Our starting design is a nanobody modelled against an NF045616 family extracytoplasmic (lipo)protein from Acinetobacter.

The target: MKIYFLTILSSFFVLSIGCAQPINHELKIGIKNSDHLCLFTENSKTYLDETNSFLVFISEIQVQGGYIHIYSREYKNRKFPINEKDCIPIPLSAIKFNTPYSINLETNKNFTTDICVNNTENKIKVEYLVAGKLNCS

The nanobody: EVQLVESGGGLVQAGGSLGLSCSASGLTSSILYVGWYRQAPGKQREFVARIYIGDITRYADTVKGRFTISRDNAKNTVYLQMNSLKPEDTAVYYCSSGGGPYIEYWGQGTLVTVSS

Numbering runs sequentially along each chain, without an antibody scheme. All the structures and outcomes here are model predictions, untested by experiment.

The binder's Leu32, in CDR1, and Ile53, in CDR2, rest on target Phe57 and Tyr67. Also in CDR2, Arg50 and Tyr52 engage target Glu106, while CDR3 reaches target Ile23, Asn24 and Thr112. Each variant is made from, and compared with, the best design so far: the template.

## Y33V + Y102N

Binder Tyr33 grazes target Asn24 and Asn110; Tyr102, in CDR3, grazes Ile23, Asn24 and Ala131. Should the binder carry both substitutions, its predicted affinity falls. No reliable pose emerges, so perhaps even lightly touching rings help seat it.

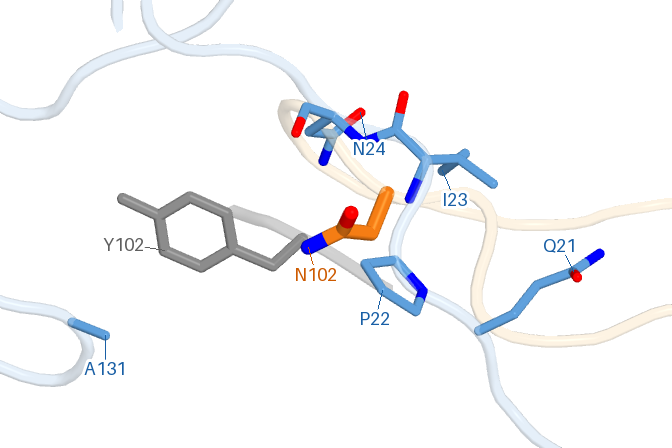
Y102N near target Ile23, Asn24 and Ala131, with the old side chain gray, the new orange and the target blue. Each close-up shows one of several predicted models, with close polar atoms joined by dashes; a bond that most other predictions lack is treated as absent in the text.

## I56A + Y59H + Y102W + E104D

In CDR2, Ile56 lies against target Leu55 and Ser72, and Tyr59 brushes Thr51. In CDR3, Glu104 rests on Ile23, which Tyr102 grazes. After these substitutions, the binder is predicted to bind more loosely. Its placement becomes uncertain, possibly because two contacting side chains get shorter.

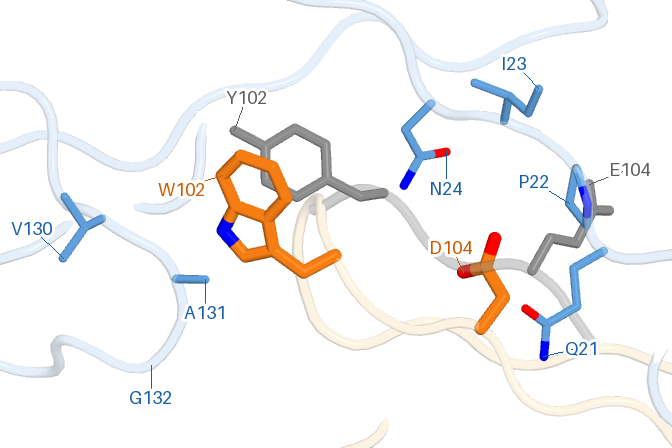
Y102W + E104D near target Ile23, Asn24 and Ala131.

## G54F + R58K + I103V + Y105F

Binder Arg58, in CDR2, hydrogen-bonds to target Ser53, leans on Leu55 and pairs with Glu74. Ile103 skims Ile23 and Asn24; Gly54 and Tyr105 lack steady partners. What happens to predicted binding is that it goes down, with no convincing pose. Lysine keeps arginine's charge but may not reproduce its hydrogen bonds.

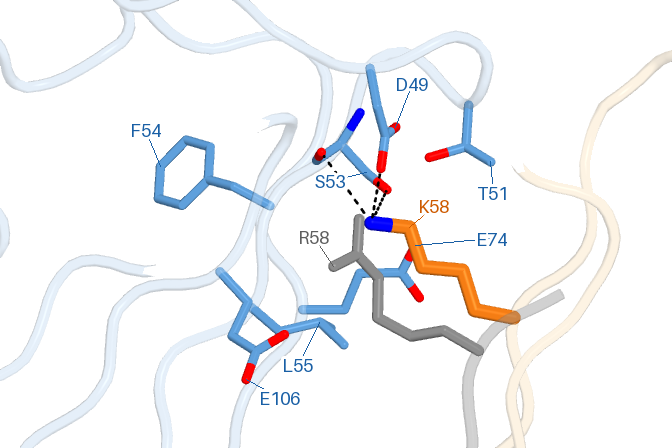
R58K near target Ser53, Leu55 and Glu74.

## G54Y + Y102F

Binder Gly54 has no regular partner, and Tyr102 only grazes the target. Should the binder carry this pair, its computed affinity drops. The pose is unresolved and the contacts offer no explanation, so we keep the starting design.

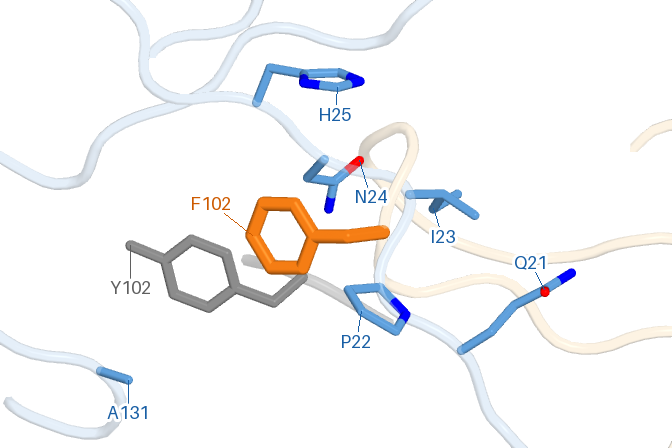
Y102F near target Ile23, Asn24 and Ala131.

## G98F + Y102R

In CDR3, Gly98 makes no lasting contact, and Tyr102 sits lightly by target Ile23, Asn24 and Ala131. After these substitutions, the binder is expected to bind tighter. Phe98 settles on target Asn24 and Thr112, while Arg102 touches Thr112 and forms a salt bridge with Glu26. Added packing and complementary charge may both contribute. This becomes the template.

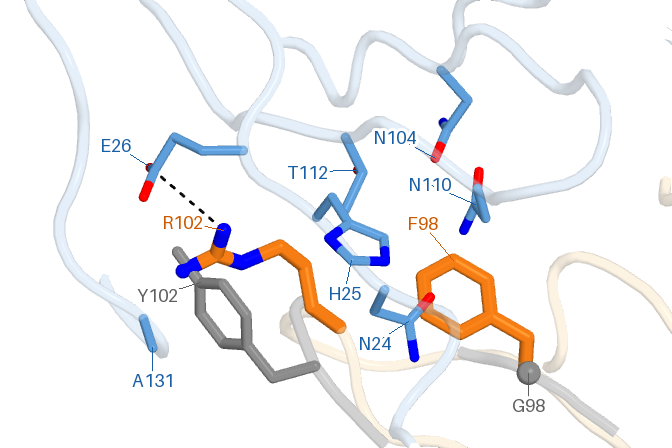
G98F + Y102R near target Asn24, Glu26 and Thr112.

## L32F + Y33R + I53V + R102P

Binder Leu32 and Ile53 meet target Tyr67, Leu32 also touches Phe57, Tyr33 now rests on Glu106, and Arg102 pairs with Glu26. What happens to modelled binding is that it goes down sharply. No dependable pose remains, plausibly because the hydrophobic fit changes just as proline removes a salt bridge.

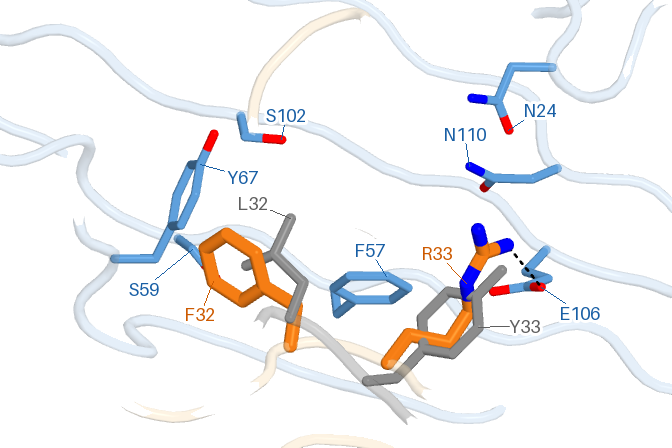
L32F + Y33R near target Phe57, Tyr67 and Glu106.

## L32V + R50G + Y59T + G99R

Binder Leu32 covers target Phe57 and Tyr67, and Arg50 pairs with Glu106. Tyr59 brushes Thr51, and Gly99 brushes Tyr67. Should the binder carry these four, its predicted affinity falls steeply. It finds no settled position, perhaps because glycine cannot balance the target's acid and valine has less reach than leucine.

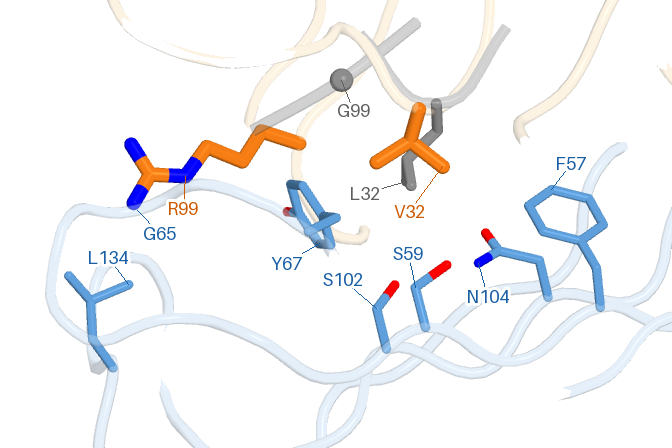
L32V + G99R near target Phe57 and Tyr67.

## F98S + E104K

Binder Phe98 lies on target Asn24 and Thr112, and Glu104 on Ile23. After these substitutions, the binder is predicted to bind much more loosely. With no trustworthy pose, we cannot separate losing the ring from reversing the charge.

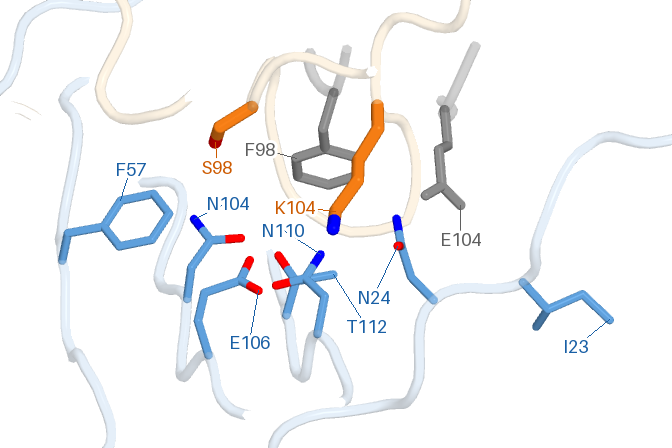
F98S + E104K near target Ile23, Asn24 and Thr112.

## S29D + Y33G

In CDR1, Ser29 skims target Gly65, and Tyr33 presses on Glu106. What happens to predicted binding is that it goes down. The pose shifts: Asp29 only grazes target Gly65 through Tyr67, Gly33 has no steady partner, and Phe98 trades Asn24 for Phe57. The missing tyrosine may have braced the binder.

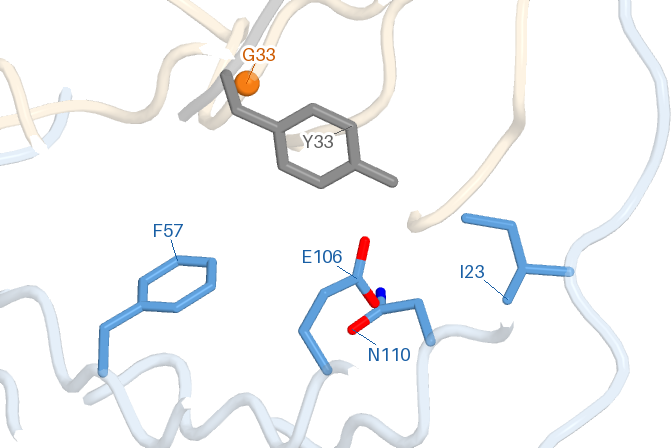
Y33G near target Phe57, Glu106 and Asn110.

## Y33E + I53L + G99S + R102E

Binder Tyr33 contacts target Glu106, Ile53 and more faintly Gly99 touch Tyr67, and Arg102 pairs with Glu26. Should the binder carry this set, its expected affinity plunges. No clear pose appears. Both new glutamates would sit near target acids, so repulsion is a reasonable suspect.

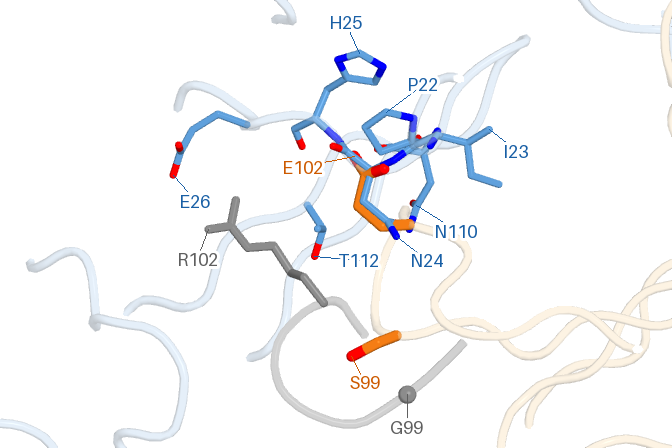
G99S + R102E near target Asn24, Glu26 and Thr112.

## T28I + S30G + V34M + G99I

In CDR1, Thr28 and Val34 lack steady contacts, while Ser30 rests on target Tyr67, which CDR3's Gly99 brushes. After these substitutions, the binder is predicted to bind tighter. Yet Gly30 and Ile99 merely graze the target, and Ile28 and Met34 stay unengaged. Instead, binder Ile53 regains target Phe57 and Arg58 reaches Thr107, suggesting an indirect effect on loop seating. All four enter the template.

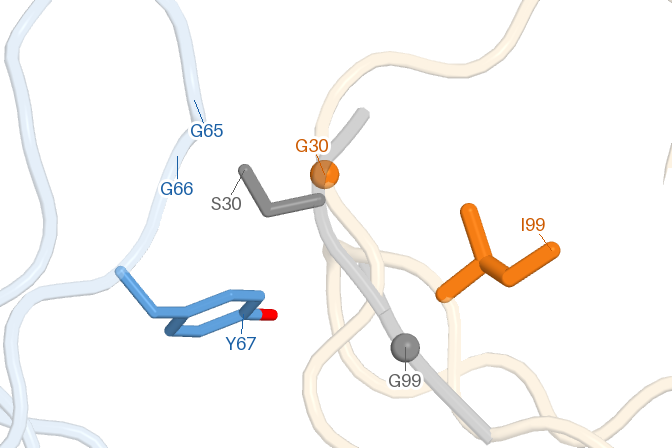
S30G + G99I near target Gly65, Gly66 and Tyr67.

## F98Y + G100Y

In CDR3, Phe98 rests on target Thr112, and Gly100 hardly reaches Tyr67. What happens to predicted binding is that it goes up substantially. Tyr98 keeps its packing and adds a hydrogen bond to Thr112. Tyr100 nestles among target Ile61, Gly65, Tyr67, Gly132 and Leu134, hydrogen-bonding to the Gly132 backbone. Tyrosine seems to suit both sites by pairing a broad ring with a polar tip. We carry both forward.

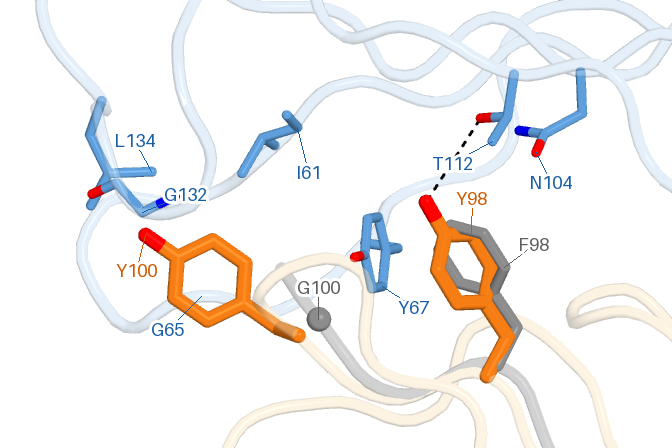
F98Y + G100Y near target Ile61, Tyr67, Thr112, Gly132 and Leu134.

## L32R + R50M

Binder Leu32 sits on target Phe57 and Tyr67, and Arg50 forms its salt bridge with Glu106. Should the binder carry this pair, its modelled affinity falls heavily, leaving no credible pose. The likely trouble is putting charge on a hydrophobic patch while removing it beside an acid.

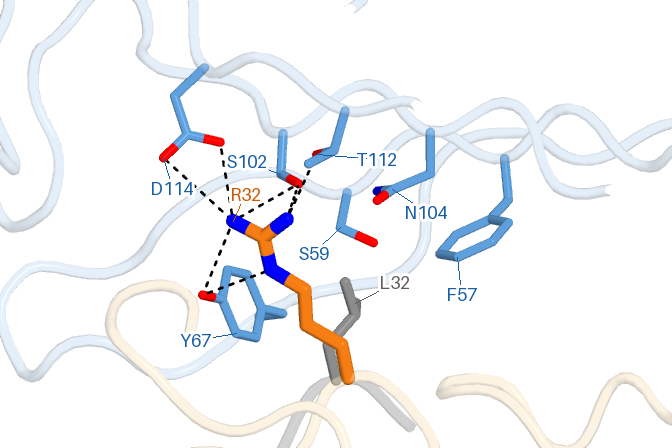
L32R near target Phe57 and Tyr67.

## S29L + E104Y

Binder Ser29 skims target Gln64 through Gly66; Glu104 touches Ile23 and hydrogen-bonds to Asn24. After these substitutions, the binder is expected to bind far more loosely. Leu29 meets target Gly65, and Tyr104 adds Pro22 while keeping both earlier partners. But framework Tyr37, Arg45 and Phe47 lose contacts with target Ile23, Gln21 and Asn108, respectively. The extra bulk may unseat that flank.

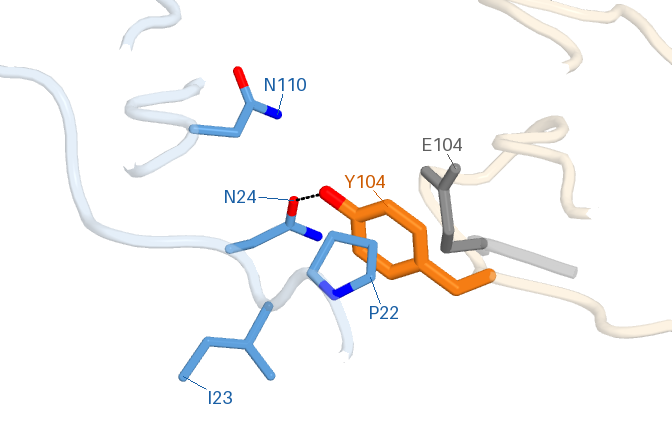
E104Y near target Pro22, Ile23 and Asn24.

## R58Q + R102Y

Binder Arg58 now hydrogen-bonds to the backbone at target Ser53 and Thr107 and lies along Leu55 and Glu106. Arg102 now rests on Asp114 and Ala131, bonding to the Leu129 backbone. What happens to computed binding is that it goes down markedly. The pose shifts, Gln58 holds only Ser53, and Tyr102 contacts Asn24, Thr112 and Asp114. Neutral residues may serve less well beside these target acids.

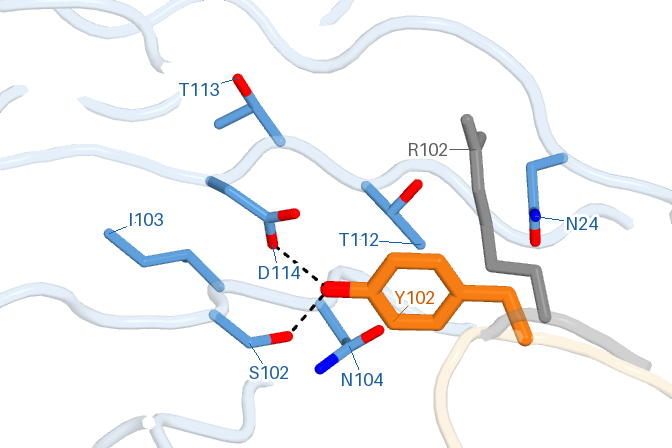
R102Y near target Asn24, Thr112 and Asp114.

## M34V + Y98I + Y100I + R102Y

Binder Met34 has no steady partner. Tyr98 bonds to target Thr112, Tyr100 fills the site between Tyr67 and Leu134, and Arg102 lies on Asp114 and Ala131. Should the binder carry these substitutions, its predicted affinity falls a long way. In a different pose, Ile98 grazes target Pro22, Ile100 keeps only Tyr67, and Tyr102 moves to Asn24 and Glu106. Isoleucine's lack of both ring and hydroxyl probably contributes.

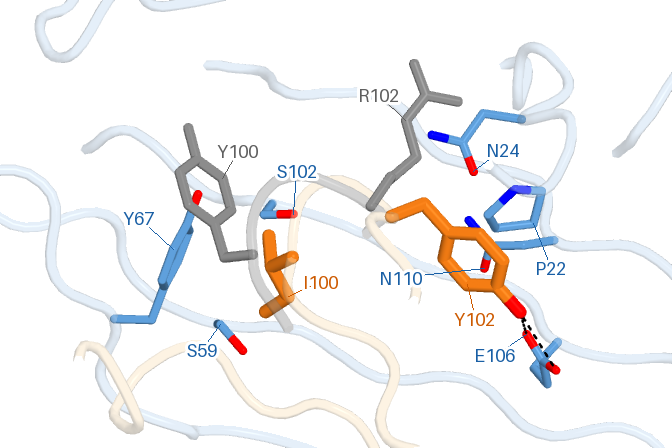
Y100I + R102Y near target Asn24, Tyr67 and Glu106.

## What the target asks for

The best design carries T28I + S30G + V34M + G98Y + G99I + G100Y + Y102R. It has a confidently modelled interface and is predicted to bind far better than the start.

Its sequence: EVQLVESGGGLVQAGGSLGLSCSASGLISGILYMGWYRQAPGKQREFVARIYIGDITRYADTVKGRFTISRDNAKNTVYLQMNSLKPEDTAVYYCSSYIYPRIEYWGQGTLVTVSS

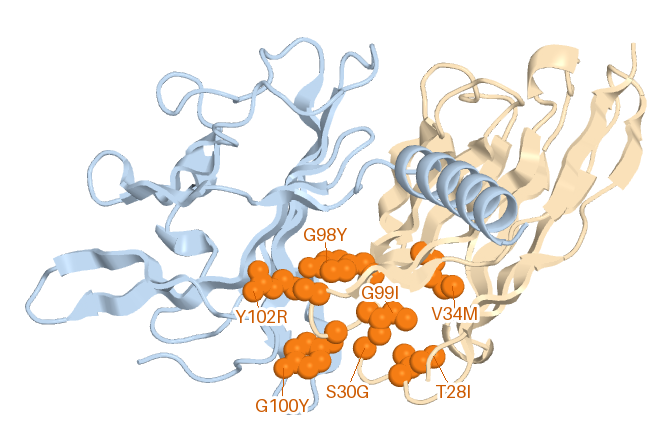
The final complex, with the target pale blue, the binder pale orange and the changed side chains as orange spheres.

Substitutions always came in groups, so individual credit remains an inference. The predictions favor binder Leu32 and Ile53 on the aromatic patch of target Phe57 and Tyr67, with Arg50, Tyr52 and Arg58 around target Glu106. In CDR3, they favor tyrosine at 98 for target Thr112, tyrosine at 100 for the hydrophobic site beside Gly132, and arginine at 102 near Asp114. They also favor keeping binder Tyr33, Glu104 and the framework contacts along the flank by target Ile23 and Asn24. They argue against charge on the aromatic patch, acids facing acids, shrinking the CDR3 rings, and bulk that gains a local contact at the framework's expense.